Student: This site on an ArpU family phage packaging/lysis transcriptional regulator from Lentilactobacillus mixes greasy helical surface with charged and polar side chains. How does a binder cover the first without stranding the rest away from water?

The target is: MYFGRINKDKTIENSRRVLEKYEYMHNIELRELVSLQSPIMSDEPKAQNVNNSSEDKAIRFVQAKSYCSTVRNAIEVIENEVYRIILQDTYLVSNFQGNRSVMDHIASSGNRIEEAQFYRIKNEALICFAEVCPPVYIDNDMQKTFELLAFR

The starting 75-residue minibinder is: EERRERFLRKILARLPYYDPNGKRPDRPFDPNADFTVTKVEESDDPDYVDIYIDTPDGPLVFPVPRVVYRVIFGQ

Computed backbone of the complex, before any changes:
């Protein structure tokens, strides 16, 4: 297997872009699920007849669900527990509690890292994420998948 | 009808799927591929319905969220 030299800065940026979109996509997943479960609750159910509206909701739901599942599954296959904790606590939560909270979780899991090393280890986690996450559709129209690993 | 087929193709292209007789594919379903729905079964997970299709390359199974299944088939 041959990589070119990995462009670490660009790869980290790509991982961050994908991970930071998780909350937006998860909100879409939840909103569209609720709407699909109760389609009659609209105040204006009438002759609008843009009647692909349930179909459009289903498409947005499936796209959002698939995105979120892909990101979650990629993090779950990362072998390094510290990397998983950093990524989950930072990006897969609805109310990020700050880096100190992440450090506390790492310590309570029986792992030790120095505070001075936190950002270096976070960057390693972001590169690891890019190595395991398959290409995703970062654009809603599914025209082209986004590759996370960047090469010089 | 033709409209429902177009919608179904869009959904299947966005869902994970598997080959019950072979290896799990690692690419999205091609929405332009020929297929016929052959069976619809309840999944082990009650939030899902399994849709079976036949394609020229063999059968495929799509676990479809129930809320989406209802939109495809109207109830």
């Amino acid at each position: 297997m041959y990589f070119g030299r990995i462009n670490k800065d660009k790869t980290i940026e790509n991982s961050r872009r994908v991970l930071e979109k998780y909350e937006y996509m998860h909100n879409i997943e939840l909103r569209e699920l609720v709407s699909l479960q109760s389609p009659i609750m609209s105040d204006e159910p009438k002759a609008q007849n843009v009647n692909n509206s349930s179909e459009d909701k289903a498409i947005r739901f499936v796209q959002a669900k698939s995105y979120c599942s892909t990101v979650r599954n990629a993090i779950e296959v990362i072998e390094n527990e510290v990397y998983r904790i950093i990524l989950q606590d930072t990006y897969l939560v609805s109310n990020f509690q700050g880096n100190r909270s992440v450090m506390d979780h790492i310590a309570s899991s029986g792992n030790r890292i120095e505070e001075a090393q936190f950002y270096r280890i976070k960057n390693e986690a972001l590169i690891c994420f890019a190595e395991v996450c398959p290409p995703v559709y970062i654009d809603n129209d599914m025209q082209k998948t986004f590759e996370l690993l960047a090469f010089r | 009808e033709e409209r429902r087929e177009r919608f179904l193709r869009k959904i299947l292209a966005r869902l994970p799927y598997y080959d019950p007789n072979g290896k799990r594919p690692d690419r999205p379903f091609d929405p332009n591929a020929d297929f016929t729905v052959t069976k619809v079964e309840e999944s082990d997970d009650p939030d899902y319905v399994d849709i079976y299709i036949d394609t020229p390359d063999g059968p495929l199974v799509f676990p479809v969220p129930r809320v989406v299944y209802r939109v495809i088939f109207g109830q």

Tutor: We can compare each candidate with the incumbent, the best design so far. All structures and binding effects here are computed, not measured.

Student: In the binder's first helix, R3 hydrogen-bonds to target N52 and forms a salt bridge with E55, while F7 rests on target E55, A58 and I59. How does R3K+F7Y affect affinity?

Tutor: Predicted affinity falls sharply. K3 finds no lasting partner, and Y7 keeps target E55 and I59 but loses A58. Lysine may be unable to reproduce arginine's polar network, though either mutation could be responsible.

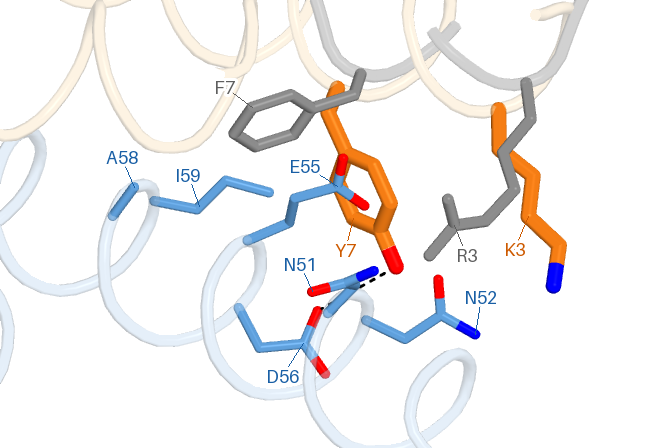
R3K+F7Y near target N52, E55, A58 and I59, with old side chains gray, new ones orange and target residues blue. Only one of the repeated predictions is pictured each time, with dashes for its possible hydrogen bonds; the text follows the consensus of the predictions, so the two can differ.

Student: F7Y+A13V pairs that tyrosine with replacing an alanine that grazes target M142. Should I worry?

Tutor: Yes, binding is predicted to worsen. Y7 touches only target E55, and V13 makes no stable contact. Binder R3 loses its hydrogen bond and salt bridge, so tyrosine may disturb its neighbor.

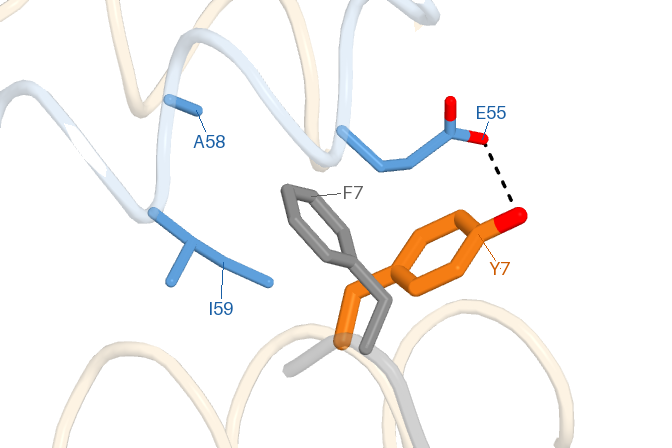
F7Y beside target E55, A58 and I59.

Student: In the binder's second helix, V67 meets target L33, L36 and F61, and V68 meets A58, F61 and V62. Good or bad: V67A+V68I?

Tutor: Very bad, by prediction. I68 keeps the same partners, but A67 only skims target L33, L36 and Q37. Lost hydrophobic coverage at 67 seems the likelier cause.

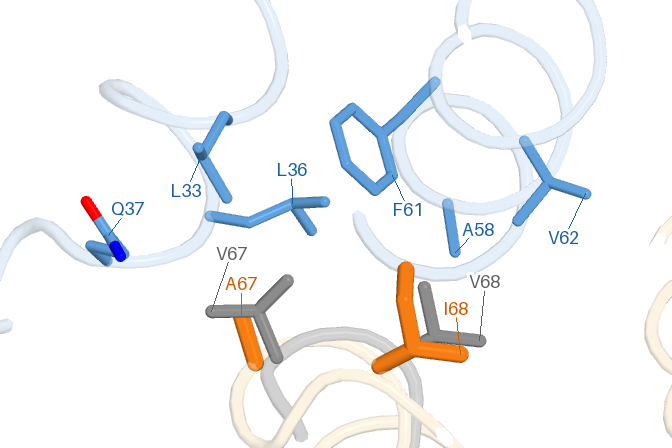
V67A+V68I among target L33, L36, A58, F61 and V62.

Student: Binder L15, in a loop, shares target V62 with V68. What does L15F+V68F do to engagement?

Tutor: It probably becomes much weaker. No reliable bound arrangement emerges, so crowding by the two rings is only a guess.

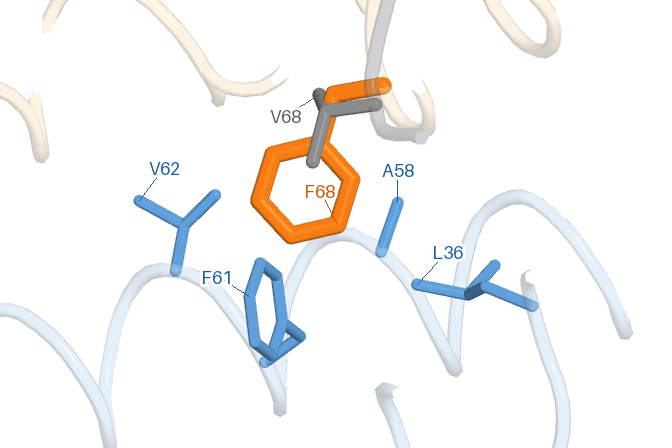
V68F, overlaid on the earlier design's pose, with target L36, A58, F61 and V62.

Student: Evaluate F7Y+P28E, which also replaces a binder loop proline that brushes target Y137.

Tutor: Computed affinity decreases. E28 has no steady partner, Y7 touches target E55 and I59, and R3 loses its bond to target N52. Every tyrosine candidate fares worse, suggesting the hydroxyl is unwelcome, although none isolates it.

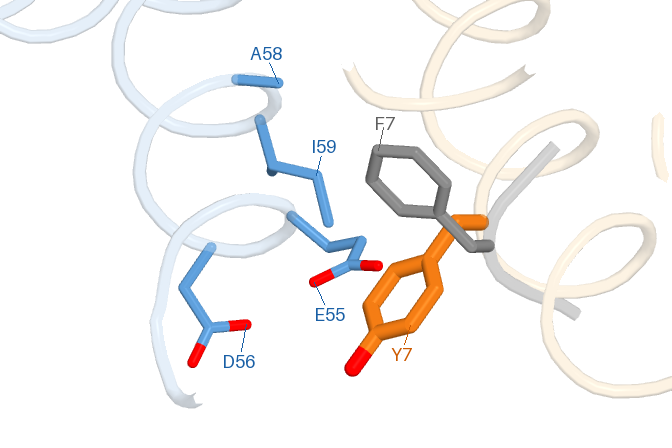
F7Y with target E55, D56, A58 and I59.

Student: F7L+P25I changes that same phenylalanine and a loop proline with no regular target contact. Might it wreck binding?

Tutor: No, it is predicted to enhance it, and this becomes the incumbent. L7 lies against target E55 and I59, while I25 stays unengaged. Y7 can reach those same partners, so contacts alone don't explain the gain. A smaller nonpolar side chain may fit more comfortably, or I25 may help indirectly.

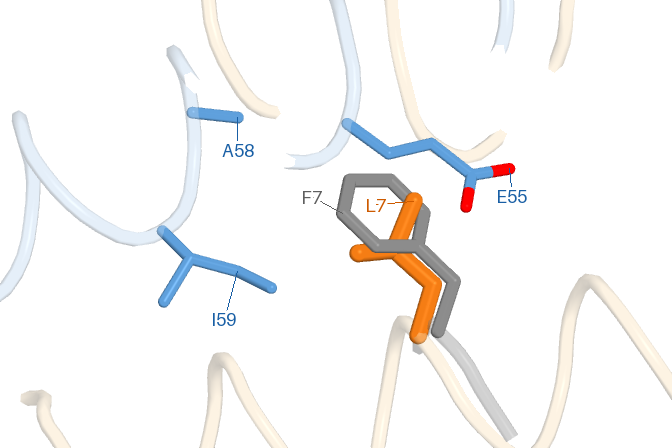
F7L beside target E55, A58 and I59.

Student: Binder L15 touches target V62, and Y48, on a strand, leans on target K65 and hydrogen-bonds to it. Is L15I+Y48W good or bad?

Tutor: Bad, as modelled. I15 keeps target V62, and W48 still touches K65 but without the hydrogen bond. Losing tyrosine's hydroxyl plausibly matters, as might isoleucine's different branching.

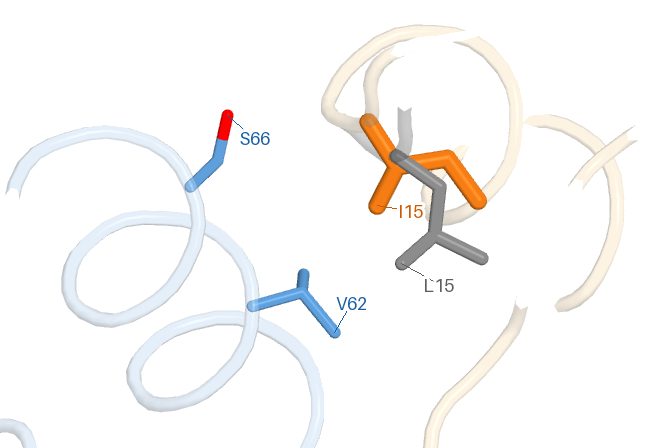
L15I near target V62 and S66.

Student: Binder K10 lies against target I59, and V71 against S54, E55 and A58. Predict the consequence of K10R+V71A.

Tutor: Probably far weaker engagement. The binder has no dependable placement, leaving no contacts to interpret. Alanine may cover too little surface, but K10R could contribute.

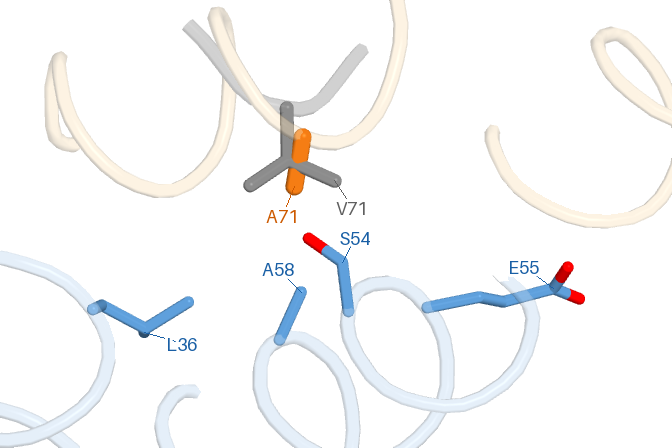
V71A with target L36, S54, E55 and A58.

Student: The incumbent's R14 touches target I59 and M142 and makes a backbone hydrogen bond to S66, which binder P16 grazes. What is the effect of R14T+P16Y?

Tutor: Expected affinity drops steeply. T14 meets target V62 and Q63, and Y16 hydrogen-bonds to T70. That new bond apparently cannot offset threonine's shorter reach or the loss of proline's rigidity.

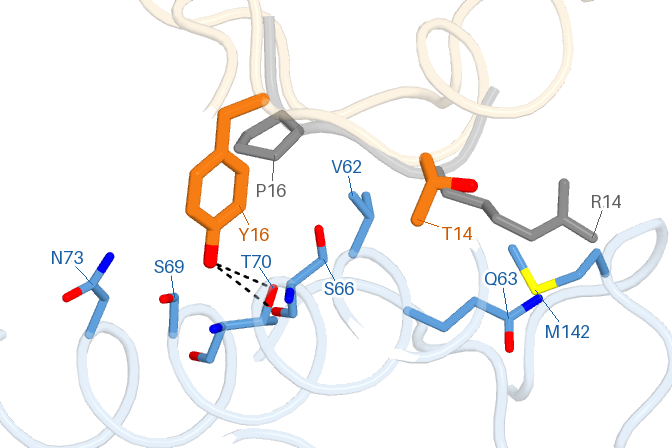
R14T+P16Y near target V62, Q63, S66, T70 and M142.

Student: Binder I11 now sits against target A58, I59 and V62, and Y48 holds K65. Should I11Y+Y48A concern me?

Tutor: Yes, predicted binding is far worse, with no trustworthy pose. Tyrosine may overfill the hydrophobic contact at 11, while alanine cannot supply the side-chain bond at 48.

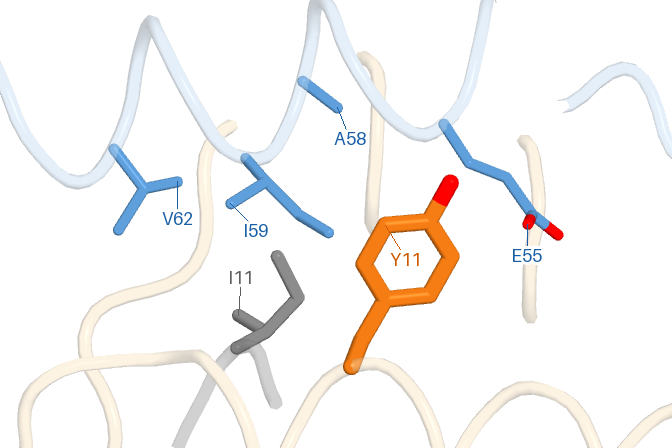
I11Y beside target E55, A58, I59 and V62.

Student: R14M+L15F replaces the arginine on target I59 and M142 and the leucine on V62. Good or bad?

Tutor: Predicted to be very bad. M14 touches target V62 and Q63 and keeps the backbone bond, and F15 stays on V62. However, binder I11 and V68 lose target A58, and V67 loses F61. Perhaps the ring at 15 props the interface open.

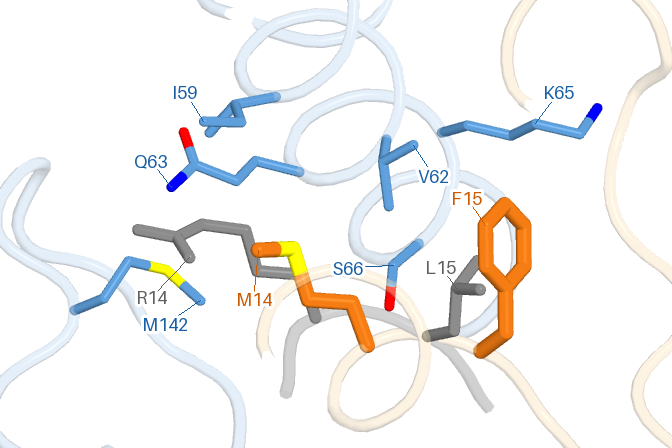
R14M+L15F among target I59, V62, Q63, S66 and M142.

Student: R3F+V67A changes the arginine bonded to target N52 and E55 and the valine on L33, L36 and F61. What happens to engagement?

Tutor: It probably weakens greatly. F3 touches target E55 but cannot form either polar link, and A67 again hardly reaches its patch. Both V67A candidates suffer badly, which implicates it without isolating it.

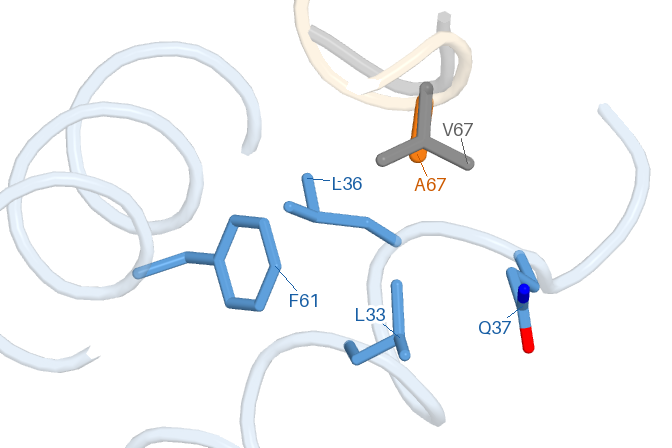
V67A near target L33, L36, Q37 and F61.

Student: Binder P65, on a strand, rests on target F61 and K65, near V68 on A58, F61 and V62. Evaluate P65R+V68I.

Tutor: Modelled affinity decreases greatly, and the binder docks differently. R65 forms salt bridges with target E124 and E131 and touches I6 and I127, while I68 meets E131. A positive charge may be poorly suited beside target K65, and salt bridges elsewhere need not compensate.

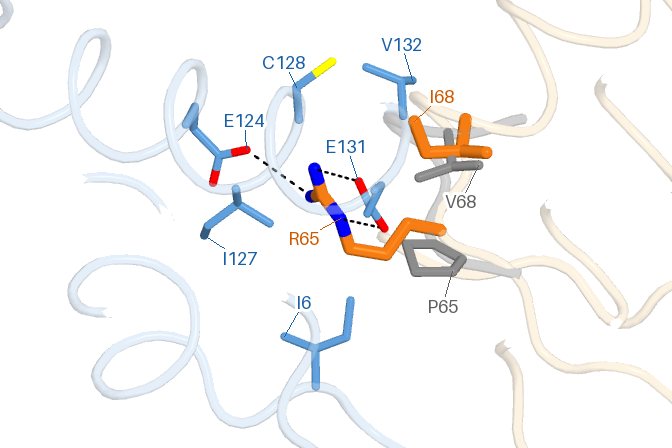
P65R+V68I near target I6, E124, I127 and E131, with the old binder overlaid on the new pose.

Student: R24S+P65I replaces that proline too, plus a loop arginine that skims target T70 and N73. Is that cause for worry?

Tutor: Yes, binding is expected to be much worse. S24 has no lasting contact, and I65 keeps only target F61. Binder Y48 also lets go of target K65, so proline's compact ring may help organize this corner.

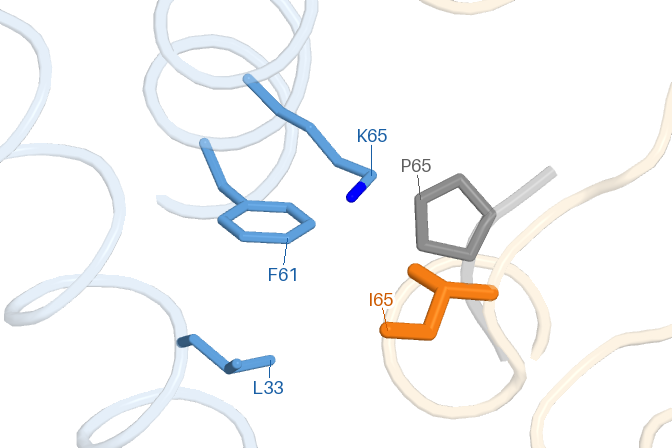
P65I beside target L33, F61 and K65.

Student: Binder A13 brushes target M142, while R14 contacts I59, M142 and S66. Good or bad: A13P+R14F?

Tutor: Good, by prediction, so it becomes the incumbent. F14 spreads across target V62, Q63, S66, Y137 and M142, although I11 loses A58 and Y48 retains only its hydrogen bond to K65. The flat ring plausibly covers this patch better than arginine, threonine or methionine. P13 has no steady partner but could help by reshaping the helix.

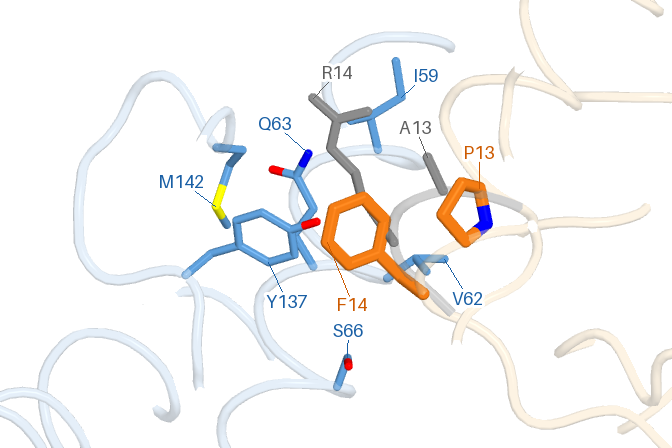
A13P+R14F among target V62, Q63, S66, Y137 and M142.

Student: With binder F14 on that patch and V71 on target S54, E55 and A58, what do you predict for F14W+V71W?

Tutor: Probably weaker engagement. W71 keeps those partners, while W14 touches target Q63, Y137 and N140 and makes a backbone bond to S66, but loses V62 and M142. The pose shifts, and binder L7 and I11 leave target I59, suggesting too much bulk at one or both positions.

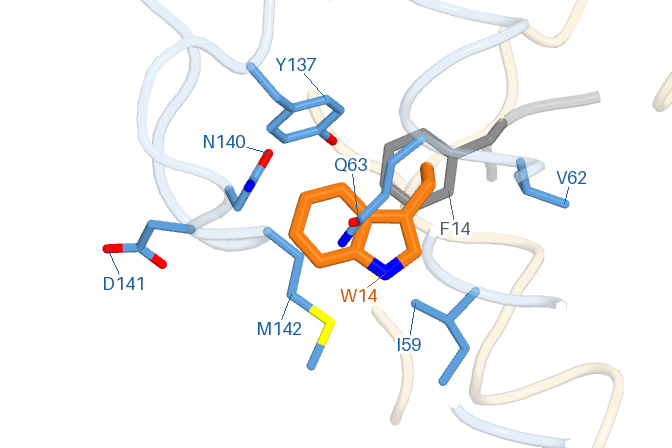
F14W near target V62, Q63, Y137, N140 and M142.

Student: Which design comes out best overall?

Tutor: The one carrying F7L+A13P+R14F+P25I, which has a confidently modelled interface and is predicted to bind better than the start.

Its sequence is: EERRERLLRKILPFLPYYDPNGKRIDRPFDPNADFTVTKVEESDDPDYVDIYIDTPDGPLVFPVPRVVYRVIFGQ

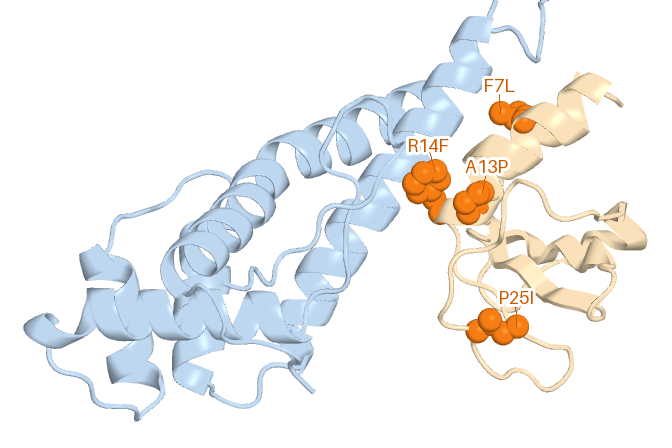
The final complex, with the target pale blue, the binder pale orange and side chains that differ from the start as orange spheres.

Student: So what does this target want from a binder?

Tutor: The predictions favor moderately sized nonpolar side chains along the target's helical face: binder L7, I11 and L15 over target I59 and V62, and valines at 67, 68 and 71 over target L33, L36, A58 and F61. At binder position 14 they favor phenylalanine, reaching target Y137 and M142. Around that core, they favor keeping R3 near target E55, and Y48 and P65 at target K65.

Because the mutations come in pairs, these individual preferences are inferences. Still, the predictions argue against alanine at binder 67 or 71, tyrosine at 7, replacing P65, and oversized rings in the core, even when new contacts appear.